Researcher: The target is the probable transcription termination protein NusA from Halococcus morrhuae, possibly just one domain of it: MRVTLSDTALRHIALFEDVTGASAVDCLVDDDRVCFLVATGEMSDAIGPDGTTVEQVEERLDKRVSLVENADTAELFVANALAPAVVHNVTISENASTVAYAEVDRADTGVAIGRDGETIETARRLAERQFDIDDIELA

The starting binder is an antibody Fv: VH: EVQLVQSGAEVKKPGSSVKVSCKASGYTFSRYNIGWVRQAPGQGLEWMGYIIPSLGRTHYAQKFQGRVTITADESTTTAYMELSGLTSDDTAVYYCAREYWGSGFDYWGQGTTVTVSS VL: EIVLTQSPDFQSVTPKEKVTITCRASQVINSYLHWYQQKPDQPPKLLIKYAYLSISGVPSRFSGSGSGTDFTLTINGLEAEDAGTYYCQQSYETPDTFGPGTKVDIK

Backbone model:
């Protein structure tokens, strides 16, 4: 399913691609941060040695940047969006709503939620946009 | 090779309109925006507007709002800029240039001289 | 709309010397600032994008710096072929705008 990108998101993607050489397929723009959905297999290009390439993007945007690797299936996508948390399994339930149940290693529950819930909220926004998933629940 | 080739010079009377064409080749036309920039004799560059060819969506500078119409034809890979209500202040060289979403204008047409005289 | 100013309006410079051109934006534009060179009777040519990202085929004597509202283009070792007018342009928000230009002549 195609997502709609704002002019601002498209401009940020263009900057990201010029700086990193990696491709982005989606971009979430907030006041103090930006999240890029990076094309599969291109995360190392986006991050660069010791994170130096993504730091250049942060400097140019004057915003914190987070990266999520795209995936072809909803299950892998949700697992990628919760990285670096260890996800053992993802089950998609399609009843009145579509919910992804992510079995996260107990030591990583805090990582999957992220500071102030940023990681889980970003994962939910991307999963809704890319796969029409209504929610992600940690199990 | 990326090329933008513009229509030839025009001499116009005040109150008339001009339509300049910009034929693009050497790239996927729908992936890039086409901007229009003019330059009066001895003056700087003035952004007029651009078009997103795949959507037909345009953005114009406020100064030209209501007088300029930018269009694109994907089947001929040609963009057009029409400026109406011409005055001597519109005498300038008009450029088309392509851009990928705010990354800068990387290829420019050769320019089209429009002279408005009575 | 975002106003760009440039300084100086004009420089006459001895070959091999350093040229510095500034561009200031009326509001924060982060790094959405590009530099162009225009030689007489030619269309502009993109030199630097996103404040300081190099363009293939542009001599290394051209560099850019800055972010936010204050930006600088530097020509380190001016050559005769560099005579022309230099413009900054912002792409942070529509409508895009250009600076007024800085003319550089060879002494």
């Amino acid at each position: 399913m195609r997502v709609t990108l704002s002019d601002t998101a498209l401009r940020h993607i263009a900057l990201f691609e010029d700086v990193t050489g990696a491709s982005a397929v989606d971009c979430l723009v907030d006041d103090d941060r930006v999240c890029f959905l990076v094309a599969t297999g291109e995360m190392s290009d986006a991050i660069g040695p010791d994170g130096t390439t993504v730091e250049q993007v942060e400097e140019r945007l004057d915003k914190r940047v987070s990266l999520v690797e795209n995936a072809d299936t909803a299950e892998l996508f949700v697992a990628n969006a919760l990285a670096p948390a260890v996800v053992h399994n993802v089950t998609i339930s399609e009843n009145a709503s579509t919910v992804a149940y992510a079995e996260v290693d107990r030591a990583d529950t805090g990582v999957a939620i992220g500071r102030d819930g940023e990681t889980i909220e970003t994962a939910r926004r991307l999963a809704e946009r890319q796969f029409d998933i209504d929610d992600i629940e940690l199990a | 090779e990326v090329q933008l080739v513009q229509s030839g010079a025009e001499v116009k009377k005040p109150g008339s309109s001009v339509k300049v064409s910009c034929k693009a080749s050497g790239y996927t036309f729908s992936r890039y925006n086409i901007g229009w920039v003019r330059q009066a004799p001895g003056q700087g560059l003035e952004w007029m507007g651009y078009i997103i060819p795949s959507l037909g969506r345009t953005h114009y500078a406020q100064k030209f709002q209501g007088r300029v119409t930018i269009t694109a034809d994907e089947s001929t890979t040609t963009a057009y800029m029409e400026l109406s209500g011409l005055t001597s202040d519109d005498t300038a060289v008009y450029y088309c240039a392509r851009e990928y979403w705010g990354s800068g204008f990387d290829y420019w047409g050769q320019g089209t001289t429009v002279t408005v005289s009575s | 709309e975002i106003v760009l100013t440039q300084s100086p309006d004009f420089q006459s410079v001895t070959p091999k010397e350093k040229v510095t051109i500034t561009c200031r934006a009326s509001q924060v534009i982060n790094s959405y600032l590009h530099w162009y060179q225009q030689k007489p009777d030619q269309p502009p040519k993109l030199l630097i994008k996103y404040a300081y990202l190099s363009i293939s085929g542009v001599p290394s004597r051209f560099s850019g710096s800055g972010s936010g509202t204050d930006f600088t283009l530097t020509i380190n070792g001016l050559e005769a072929e560099d005579a022309g007018t230099y413009y900054c342009q912002q792409s942070y928000e529509t409508p895009d705008t250009f600076g007024p230009g800085t003319k550089v002549d060879i002494k």

How does it sit?

Modeller: Every structure and outcome here is a prediction, with no affinity measurement behind it. Binder residues are marked HC or LC, for heavy or light chain, and numbered sequentially along each.

The Fv lies across a mostly helical surface. HC Arg57 and HC His59 engage target Asp7, HC Trp101 covers target Asp7 and Leu10, and both chains hydrogen-bond to target Arg11. LC Tyr32 nestles among target Arg11, His12, Leu15 and Leu61, while other LC residues reach target Asp18 and Arg60.

Researcher: Each round builds on the best design so far and is compared with it. What does HC Gly102Glu do, where the glycine only grazes target Arg11?

Modeller: Predicted affinity falls steeply, and no reliable binding arrangement emerges. A nearby arginine might seem to invite an acid, but this loop probably needs glycine's small size or backbone freedom. The starting design stays.

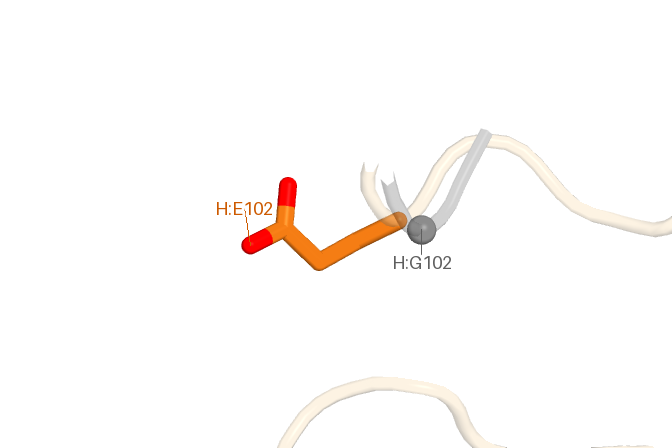
HC Gly102Glu, with the old binder overlaid on the new pose, has the old side chain gray and the new orange, with no target residue (blue in close-ups) near enough to draw. Throughout, dashed lines are the polar contacts of just the one model drawn; a bond that most other predictions lack is treated as absent in the text.

Researcher: LC Asn30 rests against target Leu61 and hydrogen-bonds to its backbone. What about LC Asn30Lys?

Modeller: It brings a large fall in predicted affinity and is set aside. The binder's placement becomes uncertain; a long, charged side chain may fit poorly beside that leucine.

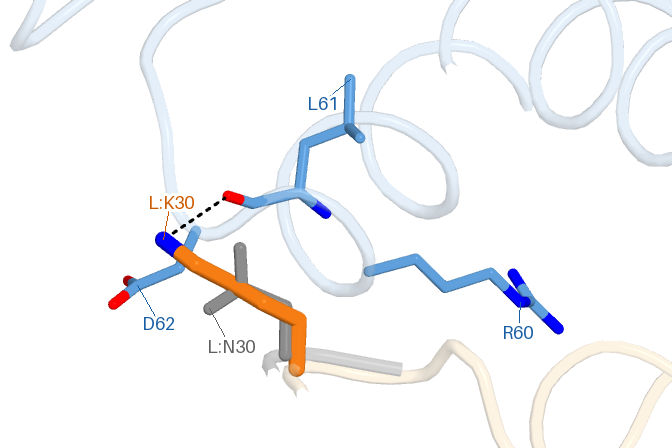
LC Asn30Lys is shown with target Arg60, Leu61 and Asp62.

Researcher: And LC Asn30Ala, at the same contact with target Leu61?

Modeller: Predicted affinity rises, and the mutation is carried forward. Alanine gives up the hydrogen bond but still touches the leucine, while HC Trp101 gains contact with target Arg11. A compact fit seems to matter more here than the polar bond.

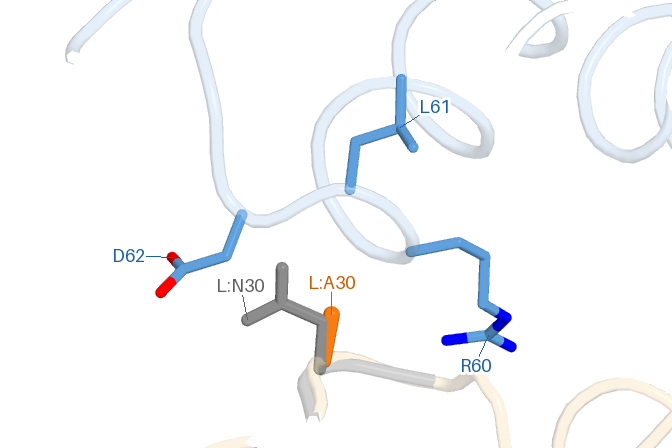
LC Asn30Ala is shown with target Arg60, Leu61 and Asp62.

Researcher: HC Trp101 now lies against target Asp7, Leu10 and Arg11. How does HC Trp101Ile fare?

Modeller: Predicted affinity falls, so tryptophan stays. Isoleucine reaches the same residues, and neighbouring HC contacts form with target Leu5 and Asp7, though LC Tyr52 leaves target Arg60. A branched side chain may cover this patch less well than a flat ring.

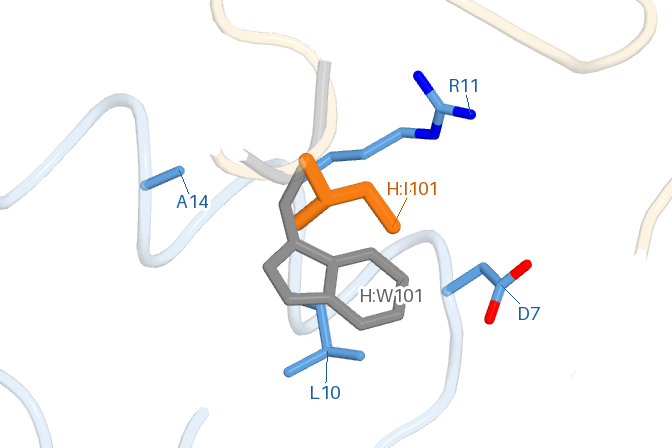
HC Trp101Ile appears with target Asp7, Leu10, Arg11 and Ala14.

Researcher: What about HC Trp101Tyr on that same patch?

Modeller: With tyrosine, predicted affinity rises, making this the best design so far. The ring keeps target Leu10 and Arg11 but releases Asp7, which gains a hydrogen bond from HC Tyr50 and close contact with HC His59. HC Arg57 also bonds to the backbone of target Leu5. Isoleucine brings those neighbouring gains too, so the likely advantage is having them while keeping an aromatic ring.

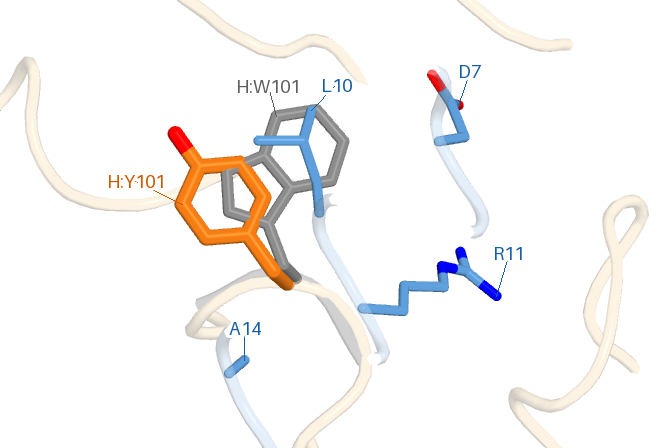
HC Trp101Tyr appears with target Asp7, Leu10, Arg11 and Ala14.

Researcher: LC Tyr50 leans on target Leu15 and Asp18. What follows from LC Tyr50Met?

Modeller: Predicted affinity holds about level, and tyrosine is retained. Methionine only skims target Leu15, and polar links to target Glu17, Asp18 and Arg60 disappear. Gains elsewhere may compensate, including a salt bridge from HC Glu99 to target Arg11.

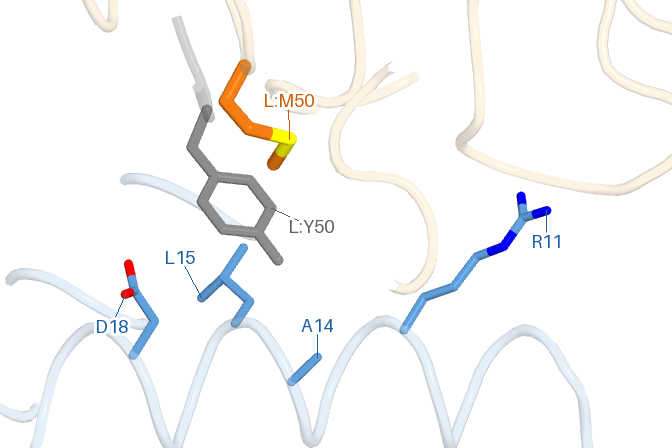
LC Tyr50Met is drawn with target Arg11, Ala14, Leu15 and Asp18.

Researcher: LC Val28 has no lasting contact with the target. What happens with LC Val28Gln?

Modeller: There is little change in predicted affinity, so it is not adopted. Glutamine hydrogen-bonds to target Asp62, but LC Tyr52 loses a hydrogen bond to target Arg60, perhaps an even trade.

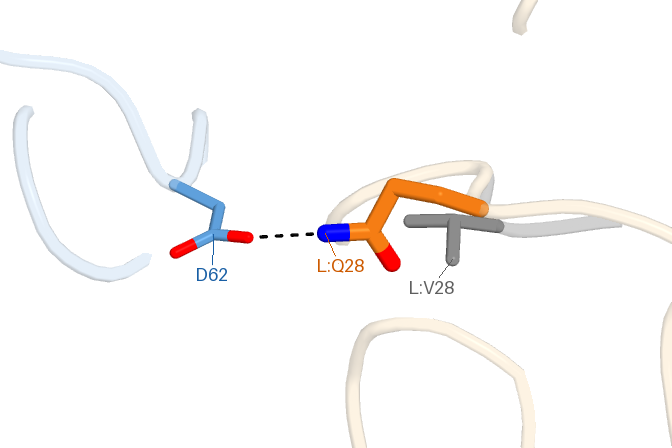
LC Val28Gln is drawn with target Asp62.

Researcher: Back at the ring against target Leu15 and Asp18, what does LC Tyr50Phe do?

Modeller: Predicted affinity falls slightly, and tyrosine again stays. Phenylalanine keeps both contacts and adds target Ala14, while LC Ser31 loses a hydrogen bond to the backbone of target Arg60. Methionine also lacks the hydroxyl and is tolerated, so the cause is unclear.

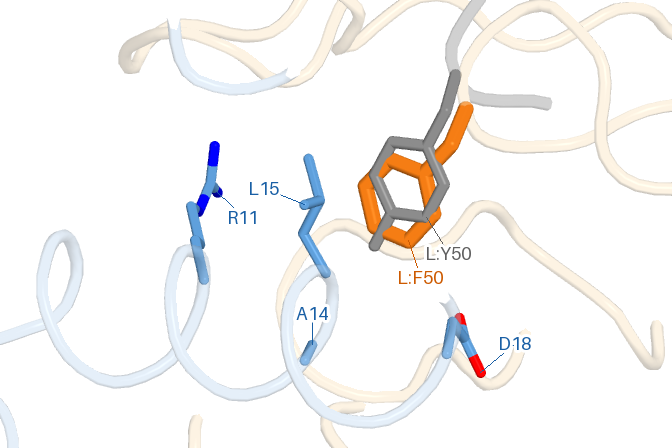
LC Tyr50Phe is shown with target Arg11, Ala14, Leu15 and Asp18.

Researcher: And LC Val28Arg, replacing the valine that has no steady partner?

Modeller: This round sees predicted affinity rise, and arginine is kept. It forms a salt bridge with target Asp62, although contacts with target Glu17 and Asp18 drop away elsewhere. Since neutral glutamine reaches the same aspartate without benefit, the positive charge probably matters.

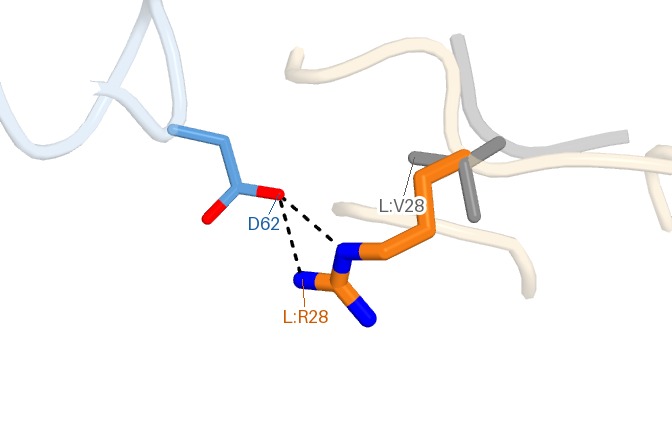
LC Val28Arg is shown with target Asp62.

Researcher: LC Tyr52Ser and LC Thr94Trp come together. The tyrosine now just brushes target Arg60, and the threonine lightly meets target Asp7 and Arg11. What results?

Modeller: A slight fall in predicted affinity, so neither is kept. Serine hydrogen-bonds to target Arg60, and tryptophan presses against target Asp7 and Arg11. However, HC Tyr50 and HC His59 each lose an interaction with that aspartate. The bulky ring may disturb them, but the mutations' effects cannot be separated.

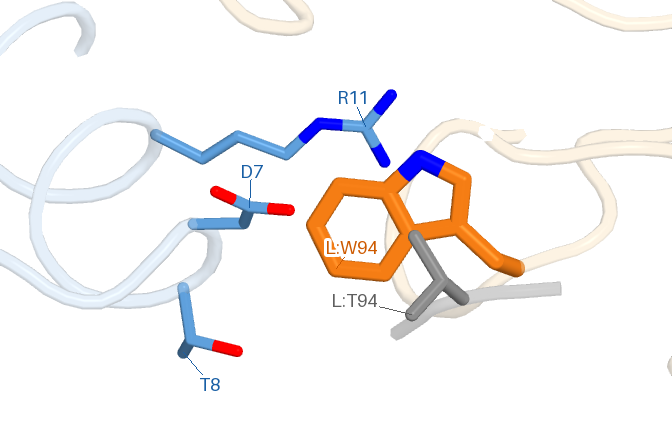
LC Thr94Trp appears with target Asp7, Thr8 and Arg11.

Researcher: What about HC Arg57Met with LC Tyr52Glu? The arginine pairs with target Asp7 and bonds to the backbone of target Leu5, while the tyrosine grazes target Arg60.

Modeller: Predicted affinity is essentially unchanged, and the best design so far stands. Glutamate makes a salt bridge with target Arg60, whereas methionine scarcely reaches the arginine's former partners and HC His59 loses its hydrogen bond to target Asp7. A charge pair gained may offset a charge pair lost.

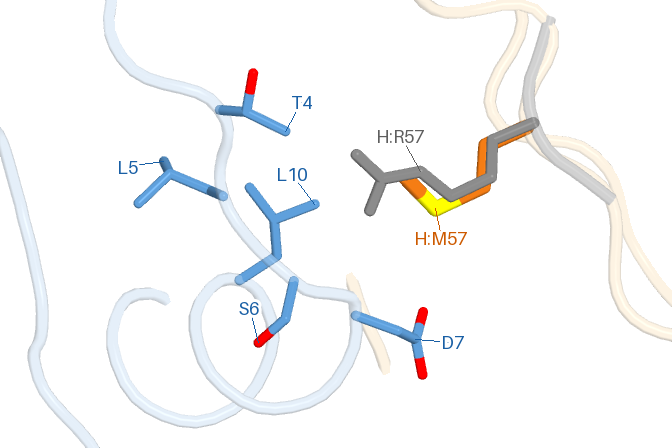
HC Arg57Met appears with target Thr4, Leu5, Ser6, Asp7 and Leu10.

Researcher: How do HC Gly102Gln and LC Leu53Asp fare together? The glycine lightly touches target Arg11, and the leucine now rests on target Arg60.

Modeller: Predicted affinity falls sharply, leaving no dependable pose, and both are dropped. Replacing the glycine is suspect, given the glutamate result, but the new aspartate could also repel target Asp18.

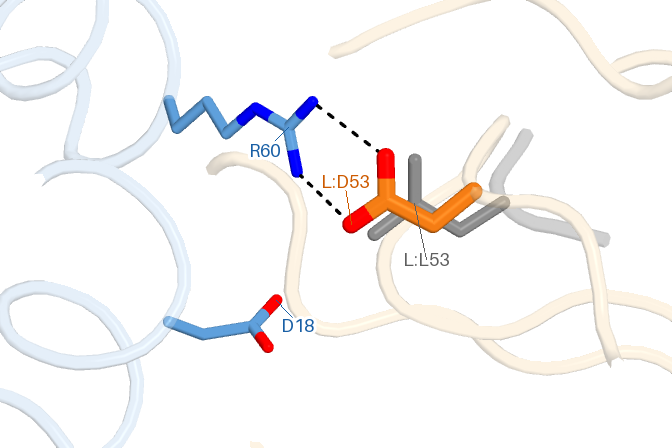
LC Leu53Asp is drawn with target Asp18 and Arg60.

Researcher: And LC Tyr52Asp with LC Leu53Gln, where both old residues meet target Arg60, the tyrosine only faintly?

Modeller: Predicted affinity rises, and both are carried forward. Aspartate forms a salt bridge with target Arg60, and glutamine hydrogen-bonds to target Asp18. LC Lys49 and LC Tyr50 regain target Asp18, and HC Tyr100 regains target Glu17. The pair plausibly suits this charged surface better, though neither earns the credit alone.

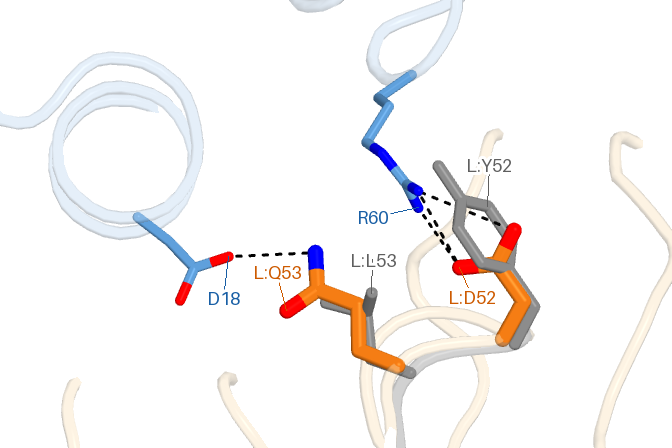
LC Tyr52Asp and LC Leu53Gln are drawn with target Asp18 and Arg60.

Researcher: HC Tyr101 covers target Leu10 and Arg11, and LC Gln53 bonds to target Asp18. What do HC Tyr101Asp and LC Gln53Arg do?

Modeller: Together they cause a large fall in predicted affinity, so neither stays. The pose is too uncertain to interpret. Putting a charge where a ring covered leucine is a plausible cause, but the arginine may contribute.

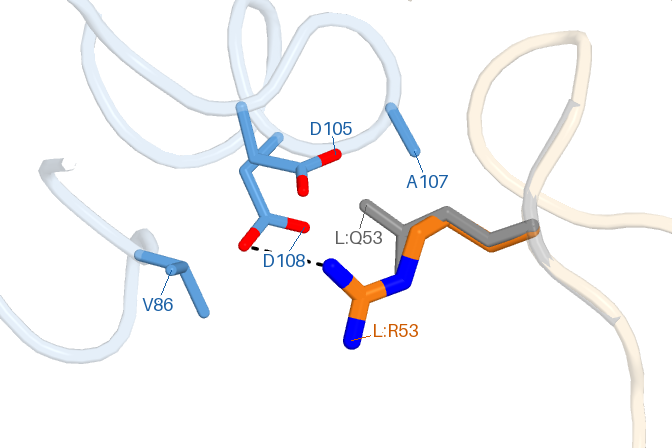
LC Gln53Arg, with the old binder overlaid on the new pose, is shown with target Val86, Asp105, Ala107 and Asp108.

Researcher: Which design ranks highest overall?

Modeller: The one carrying HC Trp101Tyr, LC Val28Arg, LC Asn30Ala, LC Tyr52Asp and LC Leu53Gln. Its predicted affinity is far above the start's, and its interface is confidently modelled.

Its sequence is: VH: EVQLVQSGAEVKKPGSSVKVSCKASGYTFSRYNIGWVRQAPGQGLEWMGYIIPSLGRTHYAQKFQGRVTITADESTTTAYMELSGLTSDDTAVYYCAREYYGSGFDYWGQGTTVTVSS VL: EIVLTQSPDFQSVTPKEKVTITCRASQRIASYLHWYQQKPDQPPKLLIKYADQSISGVPSRFSGSGSGTDFTLTINGLEAEDAGTYYCQQSYETPDTFGPGTKVDIK

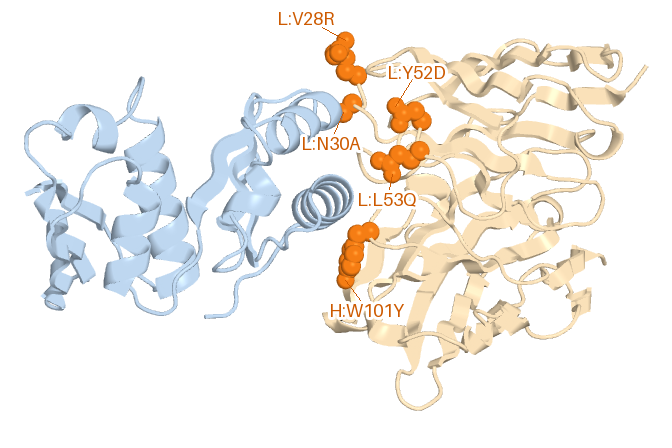
The whole final complex has the target pale blue and the binder pale orange, with side chains that differ from the start as orange spheres.

Researcher: What does this target want from a binder?

Modeller: The predictions favor an aromatic centre bordered by matched charges. HC Tyr101 covers target Leu10 and Arg11, while LC Tyr32, never varied here, spans target Leu15 and Leu61. LC Tyr50 also meets target Leu15, though methionine serves about as well. Around them, LC Arg28 pairs with target Asp62, HC Arg57 with target Asp7, LC Asp96 with target Arg11, and LC Lys49 with target Asp18. LC Asp52 and LC Gln53 are favored together, facing target Arg60 and Asp18.

Small residues are preferred at LC 30, as alanine, and HC 102, as glycine. The predictions argue against long side chains at either, and against losing the ring at HC 101. A charge at LC 53 or bulk at LC 94 also warrants caution, although each appears only alongside another mutation.